Scientist: The target is a HIT domain-containing protein from Clostridia: MDCIFCKIANGEIPSSKVYEDDKILAFNDLNPVAPYHILVIPKKHYASILDVPAEEMGIIADIHNAINTIAKEKGFDKTGFRIINNCGEDGGQEVKHIHYHVLAGKKLPNYEAEEK

The starting nanobody, numbered sequentially along its chain, is: QVQLQESGGGLVQAGGSLRLSCAGSGRTDSIYAMAWFRQAPGKEREFVSSIYLKSGGTVYRDSVKGRFTIARDNAANAVYLQMNSLKPEDTAVYYCAAFSKTDPDAYWGQGTQVTVSS

The two are predicted to dock like this:
């Protein structure tokens, strides 16, 4: 897969890694909008949440388990965080590899979803 | 379809500079990032640098940080790679790549040769 997030997941493109296991990679966003702005992706390529087969939805649970681990390690499990998954053009999805934004480390404004 | 045209390659002595250009044409409105990769004879193609066209965020391979600079021209869907302090190990064919919201695979140029002599 020539997708940019696939290349990050396989190590061809370097990233500031936050968490990694056999299925999941998390890394810092290059242009953070909060003190913590972490992208969490499956290593397997799915274009969007709509492209995850029903029998493979366990990958979404794995993503959320990784987010819980990161939150505890960084300490924002106690203060709160926001998880955003953008899907499609109106949702502001720019990279066609499913990814979750985790925003933390400050009081987050309402209604300011970011398009990228 | 997106077409990419690289230019600016050539022969240069170690310590010299070159500026590579990559211009995109076709359906470029879906391109969100562009990158440079390179391939030396007998080696796998390797990442050099990338830029996200909207945010301007950049990534560099460690071995080129401080020597190479990627820049964008938003109006032209074009990117440039300024290559300073060139070393013989930078010798390779340099490929431009473009990443699209609509296509799962990247678009690739045909490459431009950079040769750095000692």
């Amino acid at each position: 897969m020539d997708c940019i997030f696939c290349k990050i997941a396989n190590g061809e493109i370097p990233s500031s890694k936050v968490y990694e296991d056999d299925k999941i990679l998390a890394f810092n966003d290059l242009n953070p909008v909060a003190p913590y702005h972490i992208l969490v992706i499956p290593k397997k390529h799915y274009a969007s949440i709509l492209d995850v087969p029903a029998e493979e939805m366990g990958i979404i649970a794995d993503i959320h388990n990784a987010i819980n681990t990161i939150a505890k390690e960084k300490g924002f499990d106690k203060t709160g965080f926001r998880i955003i998954n953008n899907c499609g053009e109106d949702g502001g999805q720019e990279v066609k590899h499913i990814h979750y934004h985790v925003l933390a480390g400050k009081k987050l404004p309402n209604y300011e979803a970011e398009e990228k | 379809q997106v077409q990419l045209q690289e230019s600016g390659g050539g022969l240069v002595q170690a310590g010299g500079s070159l500026r590579l250009s990559c211009a995109g044409s076709g359906r470029t409105d879906s391109i969100y990032a562009m990158a440079w990769f390179r391939q030396a004879p007998g080696k796998e193609r390797e990442f050099v640098s990338s830029i996200y066209l909207k945010s301007g965020g950049t990534v560099y391979r460690d071995s080129v940080k401080g020597r190479f600079t990627i820049a964008r021209d938003n109006a032209a869907n074009a990117v440039y790679l300024q290559m300073n302090s060139l070393k013989p190990e930078d010798t390779a064919v340099y490929y431009c790549a473009a990443f699209s919201k609509t296509d799962p695979d990247a678009y690739w140029g045909q490459g431009t040769q950079v040769t750095v002599s000692s």

Colleague: All structures and outcomes here are computed, so each verdict reflects a predicted interface score and no measured affinity.

Scientist: What happens to the nanobody with Tyr32Met in CDR1 and Val59Asp in CDR2?

Colleague: The variant is far inferior to the starting design, our reference, by the score. Tyr32 originally lies against target Ile4, Glu94 and Val95, and Val59 against target Pro14 and Leu30. No reliable binding arrangement emerges now. Losing a ring and putting charge beside nonpolar residues could both contribute.

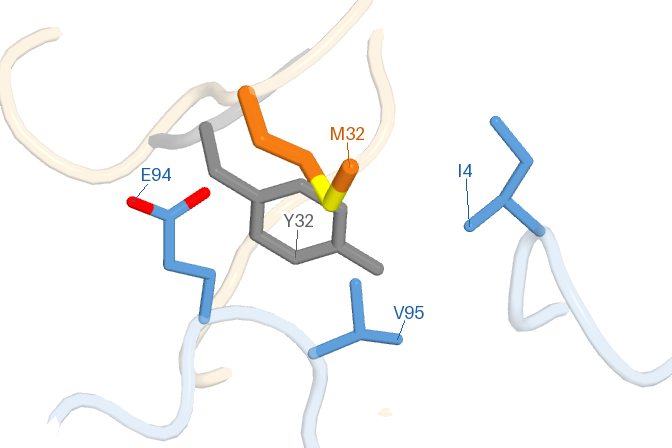
Tyr32Met near target Ile4, Glu94 and Val95, with old side chains gray, new ones orange and target residues blue in all close-ups. Each close-up shows one of several predicted models, with close polar atoms joined by dashes; the text counts only contacts that most of the models share.

Scientist: And Tyr32Asn with Lys101Asp in CDR3?

Colleague: Predicted affinity decreases sharply. The small, polar Asn32 only grazes the tyrosine's three partners. Lys101 rests against target Glu94, whereas Asp101 hardly reaches it and brings a like charge. Binder Trp108 also loses its hydrogen bond to target Asp2, although the backbone of binder Ala106 gains one.

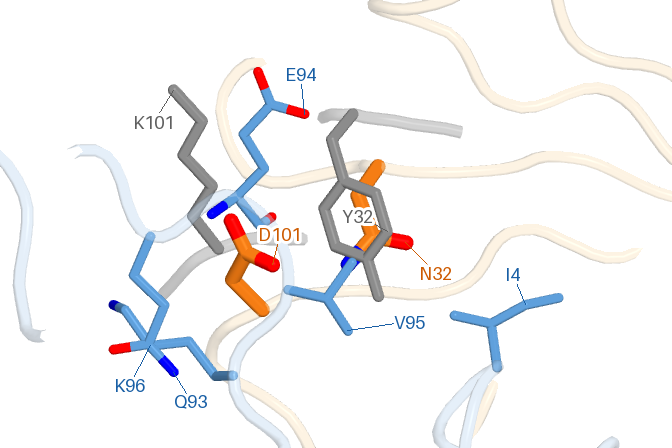
Tyr32Asn and Lys101Asp with target Ile4, Glu94, Val95 and Lys96.

Scientist: How about Lys54Arg in CDR2 and Phe99Val in CDR3?

Colleague: By the score, this is much inferior, and the complex cannot be modelled with confidence. In the reference, Lys54 forms a salt bridge with target Glu94, and Phe99 covers target Cys3, Ile4 and Lys7. Arginine preserves the charge, so I suspect valine's short reach, though neither replacement is isolated.

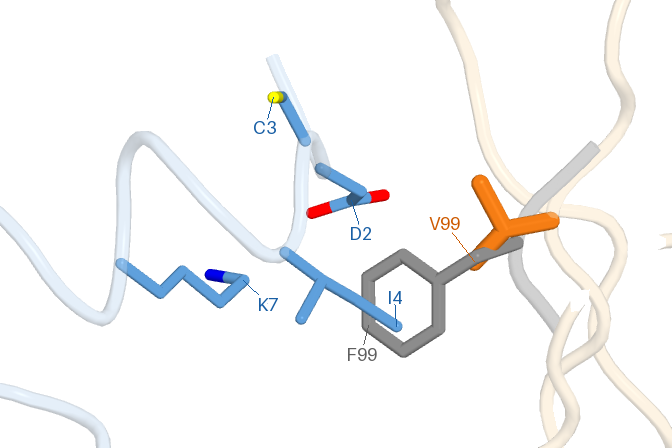
Phe99Val beside target Asp2, Cys3, Ile4 and Lys7.

Scientist: What follows from Tyr52Arg in CDR2 with Pro104Ala and Ala106Pro in CDR3?

Colleague: A large decrease in predicted affinity. The nanobody docks differently. Tyr52's packing on target Ile4 and Leu30 gives way to a hydrogen bond from Arg52 to the target Gly11 backbone. Binder residues 104 and 106 move from around target Asp2 to Ser16. Arginine may be a poor match for the original nonpolar patch.

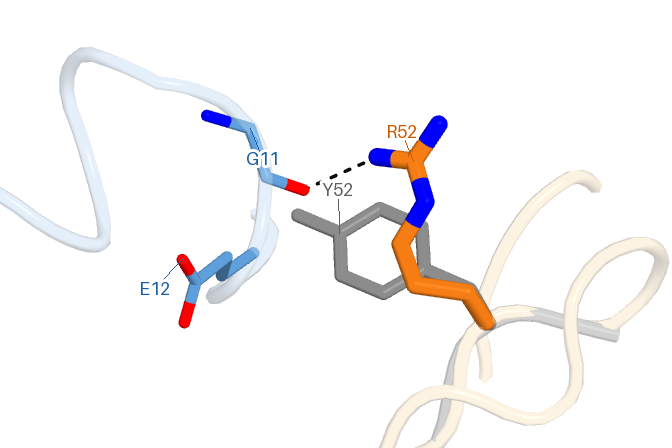
Tyr52Arg near target Gly11 and Glu12, with the old binder laid onto the new pose.

Scientist: Suppose Lys54Arg comes with Gly57Lys, also in CDR2.

Colleague: That variant is far inferior by the score. Arg54 keeps the salt bridge to target Glu94, and Lys57 leans on target Leu30, which glycine only brushes. These contacts don't explain the decline.

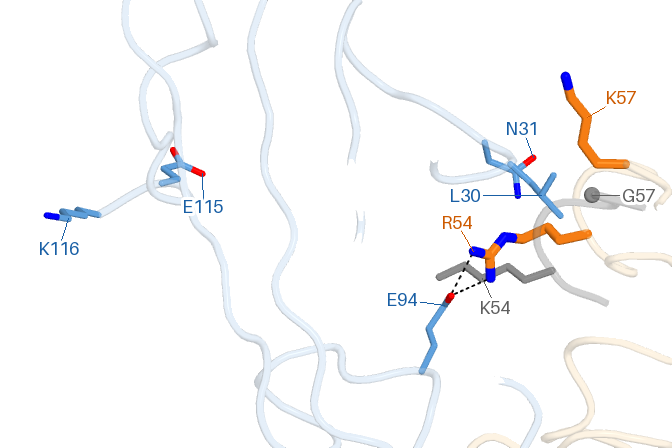
Gly57Lys and Lys54Arg with target Leu30, Asn31 and Glu94.

Scientist: What about Tyr32Phe, Lys54Arg and Lys101Arg together?

Colleague: Predicted affinity increases, and the reference now takes all three replacements. Phe32 holds target Ile4, Glu94 and Val95 without a hydroxyl. Arg101 stays against Glu94, while Arg54 loses the salt bridge there. Binder Asp105 gains a hydrogen bond to the target Asp2 backbone, and framework Phe37 reaches target Ile13, though binder Phe99 leaves Cys3. A less polar ring may suit Ile4 and Val95, but the credit belongs to the set.

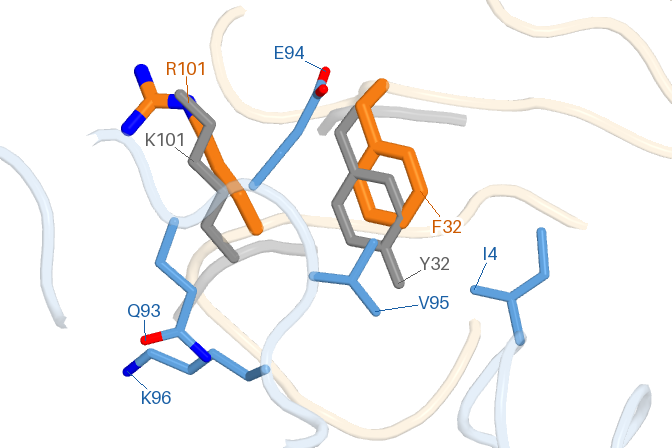
Tyr32Phe and Lys101Arg near target Ile4, Glu94, Val95 and Lys96.

Scientist: From there, what do Phe32Trp and CDR3's Asp105Gly do?

Colleague: They make it far inferior by the score, with no trustworthy placement on the target. Tryptophan may be too bulky where Phe32 meets target Ile4 and Val95, and glycine has no side chain to replace Asp105's hydrogen bond to the target Asp2 backbone.

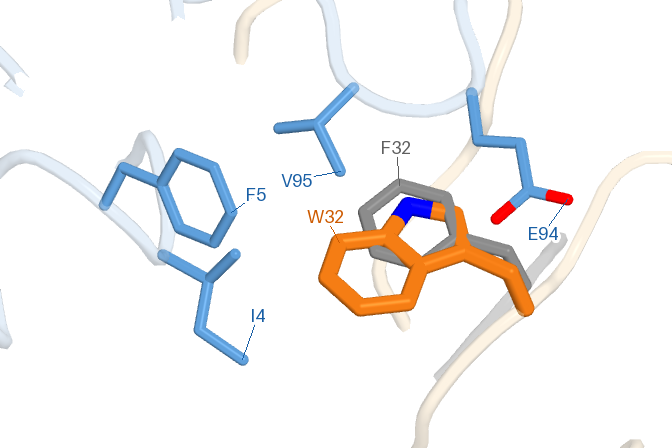
Phe32Trp beside target Ile4, Phe5, Glu94 and Val95.

Scientist: And Val59Glu with Ala106Asn?

Colleague: Predicted affinity decreases greatly. Glu59 retains valine's contact with target Pro14 but loses Leu30. Asn106 adds hydrogen bonds to target Asp2, where alanine simply packs, yet binder Asp105 loses its hold on that residue. The new bonds may therefore amount to a trade, while a nonpolar contact disappears.

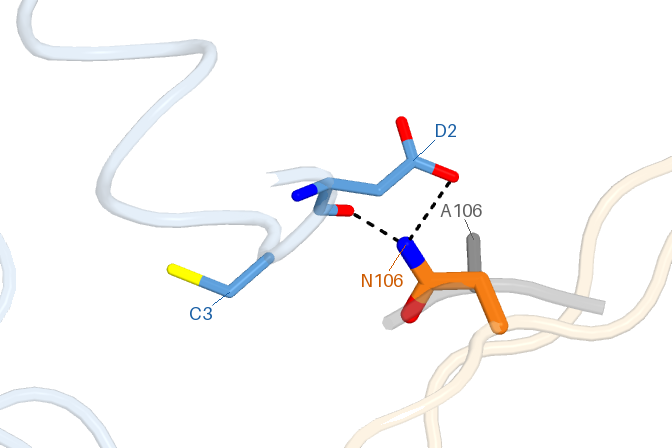
Ala106Asn next to target Asp2 and Cys3.

Scientist: How do Ser55Thr and Val59Phe, both in CDR2, fare?

Colleague: The score rates them much inferior. Thr55 preserves serine's hydrogen bond to target Asn31, and Phe59 adds target Ser15 to valine's partners, Pro14 and Leu30. Extra bulk might fit badly, but the contacts offer no clear cause.

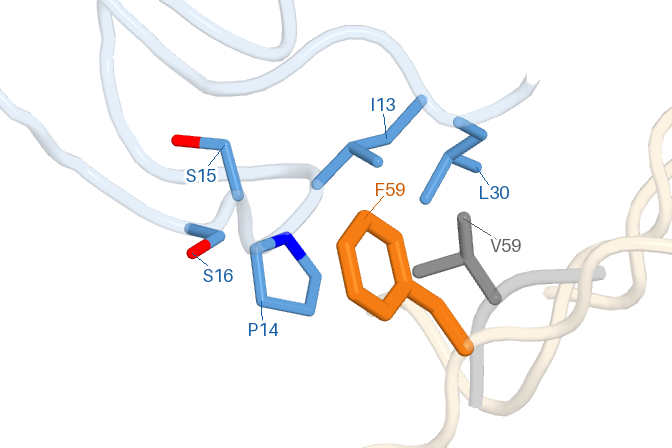
Val59Phe among target Ile13, Pro14, Ser15 and Leu30.

Scientist: What is the result of Tyr52Trp with Thr102Asp in CDR3?

Colleague: This variant is superior by the score and becomes the reference. Tyr52 touches target Ile4 and Leu30, and the larger Trp52 extends to Phe5 and Val95 as well, bridging the target's helix and neighbouring loops. Binder residue 102 only skims target Lys96 before and after. Broader hydrophobic packing is the likelier explanation, although attraction between Asp102 and Lys96 could help.

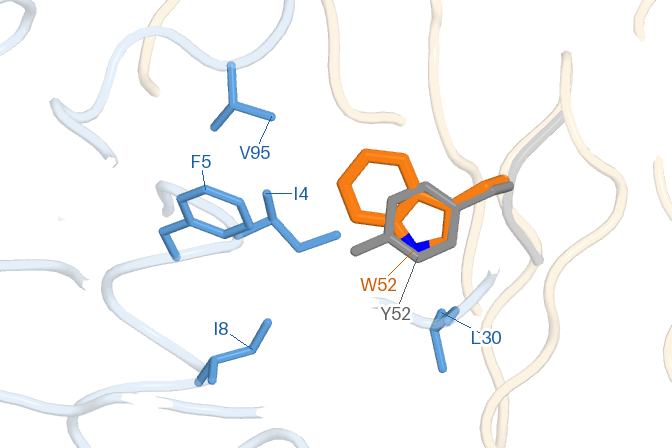
Tyr52Trp with target Ile4, Phe5, Leu30 and Val95.

Scientist: Next, Phe32Asp and Asp105Ser?

Colleague: Predicted affinity decreases steeply, and the docking becomes uncertain. Asp32 would replace the ring beside target Ile4 and Val95 with a negative charge close to target Glu94. Serine may also be too short to reproduce Asp105's bond to the target Asp2 backbone.

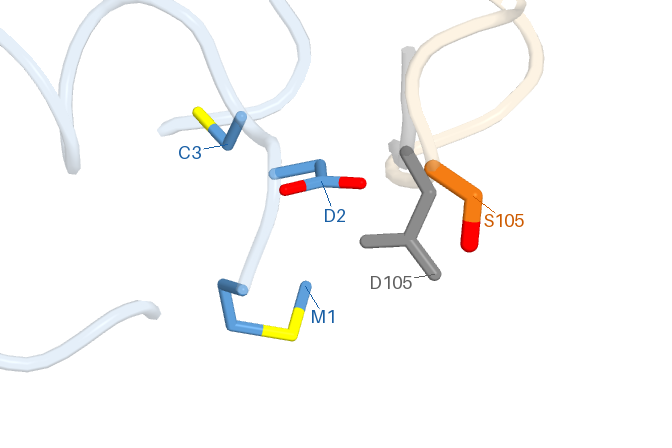
Asp105Ser near target Met1, Asp2 and Cys3, with the variant laid onto the earlier design's pose.

Scientist: What about Ile31Val in CDR1 alongside Phe99Trp?

Colleague: Predicted affinity increases, so both enter the reference. Trp99 keeps phenylalanine's packing on target Ile4 and Lys7, adds Cys3, and hydrogen-bonds to the target Asp2 backbone. Its indole offers both a broad face and an NH donor, which phenylalanine lacks. Binder residue 31 has no consistent target contact in either form, so tryptophan is the probable contributor.

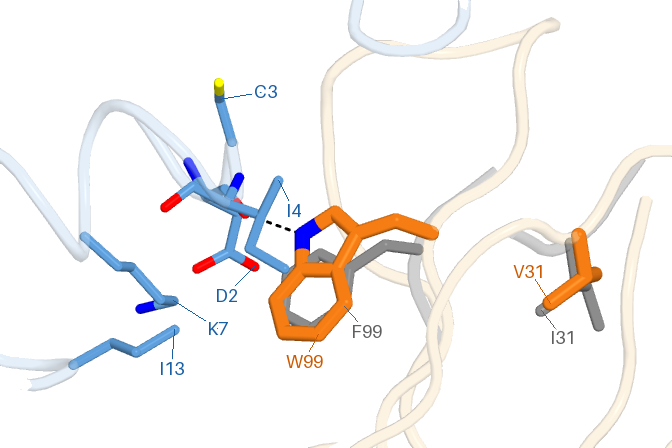
Phe99Trp and Ile31Val, shown with target Asp2, Cys3, Ile4 and Lys7.

Scientist: And if we apply Trp52Tyr and Trp99Phe?

Colleague: The result is inferior by the score. Tyr52 keeps only target Leu30, giving up Ile4, Phe5 and Val95. Phe99 keeps only target Ile4, losing Cys3, Lys7 and the Asp2 bond. Binder Arg101 also loses a backbone hydrogen bond to target Lys96. Since Val31 and Asp102 remain, this supports the value of the tryptophans as a pair.

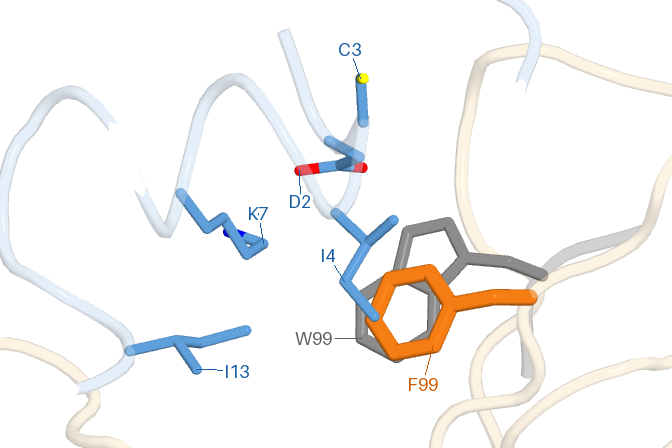
Trp99Phe beside target Asp2, Cys3, Ile4 and Lys7.

Scientist: How does the combination of Ser55Thr, Trp99Lys and Asp105Ile do?

Colleague: Predicted affinity decreases heavily, with no dependable model of the complex. Lys99 would put positive charge near target Lys7 in place of a broad ring, and isoleucine cannot supply Asp105's hydrogen bond to target Asp2. Whether Thr55 keeps serine's bond to target Asn31 here is unknown.

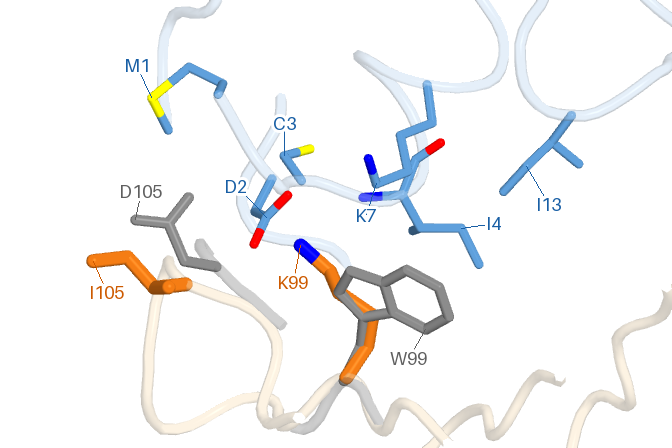
Trp99Lys and Asp105Ile near target Asp2, Cys3, Ile4 and Lys7, with the variant laid onto the earlier design's pose.

Scientist: What do Arg101Tyr and Asp105Leu give?

Colleague: A variant far inferior by the score. In the current reference, Arg101 has a salt bridge to target Glu94 and a backbone bond to target Lys96. Tyr101 only packs on and hydrogen-bonds to Glu94. Leu105 touches target Met1 and Asp2 but forfeits aspartate's hydrogen bond, and binder Pro104 slips off Met1. The new packing apparently cannot repay the lost polar interactions.

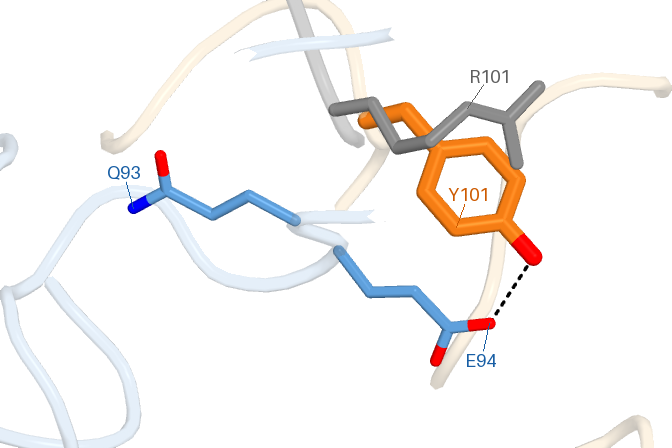
Arg101Tyr beside target Gln93 and Glu94.

Scientist: And Phe32His with Ser55Lys?

Colleague: Predicted affinity is essentially unchanged, and the reference stays. His32 gives up phenylalanine's packing on target Ile4 and Val95 but hydrogen-bonds to the target Glu94 backbone. Lys55 touches target Asn31 without serine's hydrogen bond. Binder Trp52 loses target Leu30, and binder Arg101 loses its salt bridge and backbone bond. Histidine's compact ring and new bond may compensate, though the contacts don't fully explain the tie.

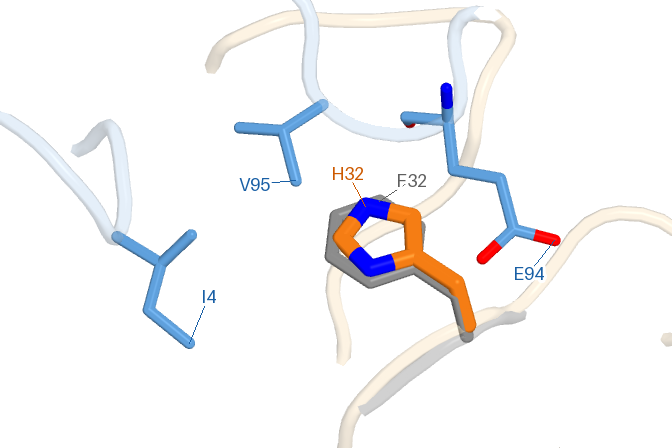
Phe32His with target Ile4, Glu94 and Val95.

Scientist: What happens with Phe32Arg and Ala106Tyr?

Colleague: By the score, the variant is much inferior, and no convincing bound arrangement appears. A long, charged arginine replaces the ring on target Ile4, Glu94 and Val95, while a large tyrosine replaces an alanine that just brushes target Asp2. Either might disturb the fit.

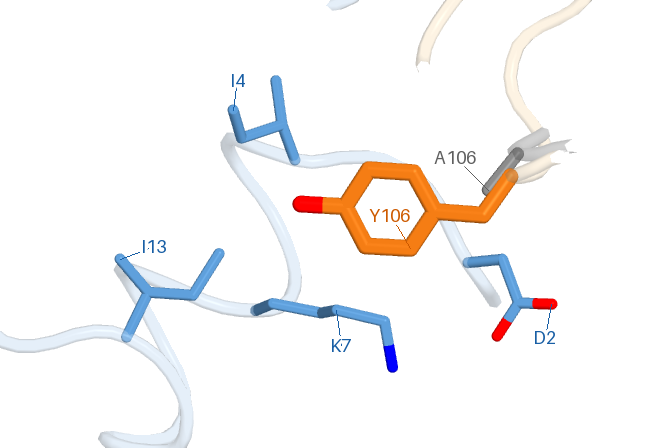
Ala106Tyr near target Asp2, Ile4, Lys7 and Ile13.

Scientist: How about Phe32Pro, Thr58Leu in CDR2, and Pro104Leu?

Colleague: There is a large decrease in predicted affinity. Pro32 loses target Ile4 and Val95 and scarcely meets Glu94. Binder residue 58 remains marginal to target Leu30. Leu104 keeps proline's contact with target Lys96 but loses Met1, and binder Arg101's backbone bond goes too. Adding and removing prolines may reshape both CDR1 and CDR3.

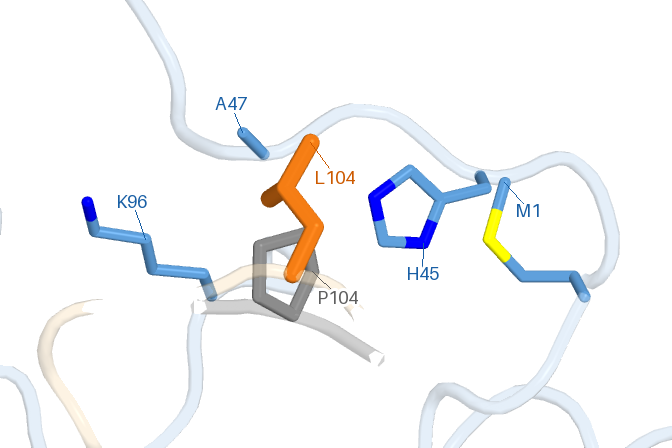
Pro104Leu with target Met1, His45 and Lys96.

Scientist: And Asp105His with Ala106Arg?

Colleague: The pair is far inferior by the score. Arg106 reaches beyond alanine to form a salt bridge with target Asp2, but also approaches the positive target Lys7. Binder Phe37 and Trp99 both lose their packing on Lys7, and His105 lacks aspartate's bond to the Asp2 backbone. These costs seem to outweigh the new charge pair.

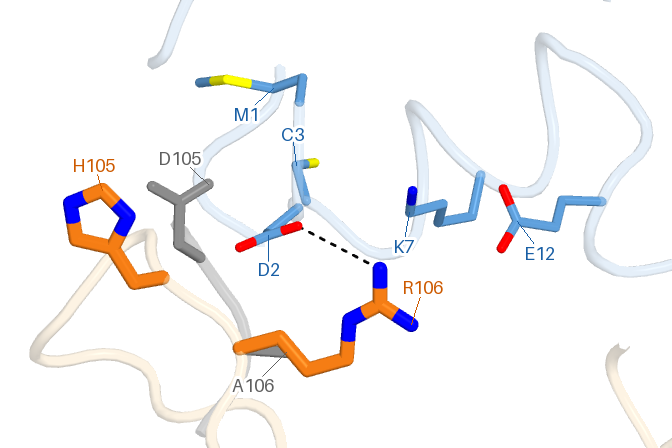
Ala106Arg and Asp105His near target Asp2, Cys3 and Lys7.

Scientist: Which design comes out best overall?

Colleague: The one carrying Ile31Val, Tyr32Phe, Tyr52Trp, Lys54Arg, Phe99Trp, Lys101Arg and Thr102Asp. It is far superior to the start by the score, and its interface is predicted confidently.

Its sequence is: QVQLQESGGGLVQAGGSLRLSCAGSGRTDSVFAMAWFRQAPGKEREFVSSIWLRSGGTVYRDSVKGRFTIARDNAANAVYLQMNSLKPEDTAVYYCAAWSRDDPDAYWGQGTQVTVSS

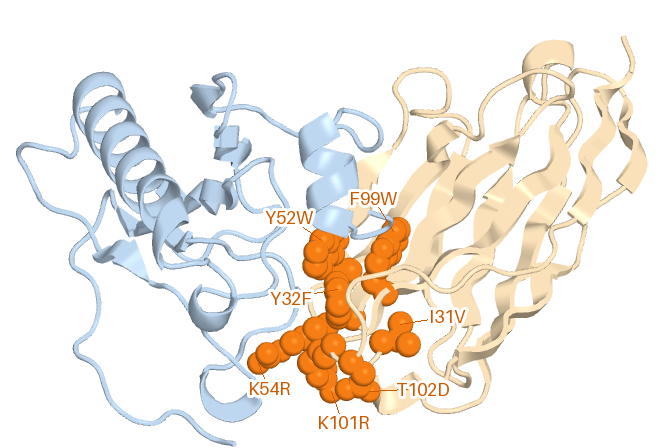
The whole final complex, with the target pale blue, the binder pale orange and side chains that differ from the start as orange spheres.

Scientist: So what does this target want from a binder?

Colleague: The predictions favor aromatic coverage of target Ile4 and its surroundings. That means tryptophan at binder position 52, reaching Phe5, Leu30 and Val95, and at 99, covering Cys3 and Lys7 while bonding to the Asp2 backbone. Position 32 appears to suit a modest ring, with phenylalanine in the best design and histidine tolerated in one pairing. Framework Phe37 and Phe47 and the compact Val59 extend the packing across target Ile13 and Pro14.

Around that core, the predictions favor binder Arg101 against target Glu94, Pro104 against Met1 and Lys96, and Asp105 and Trp108 hydrogen-bonding to Asp2. Binder Ser55 bonds to target Asn31 but may be replaceable.

They disfavor variants that remove the aromatic rings, put acid or bulk at 59, replace Asp105 or enlarge Ala106, and an extra bond does not rescue those that lose established contacts. Because every variant combines replacements, these preferences for single positions remain inferences.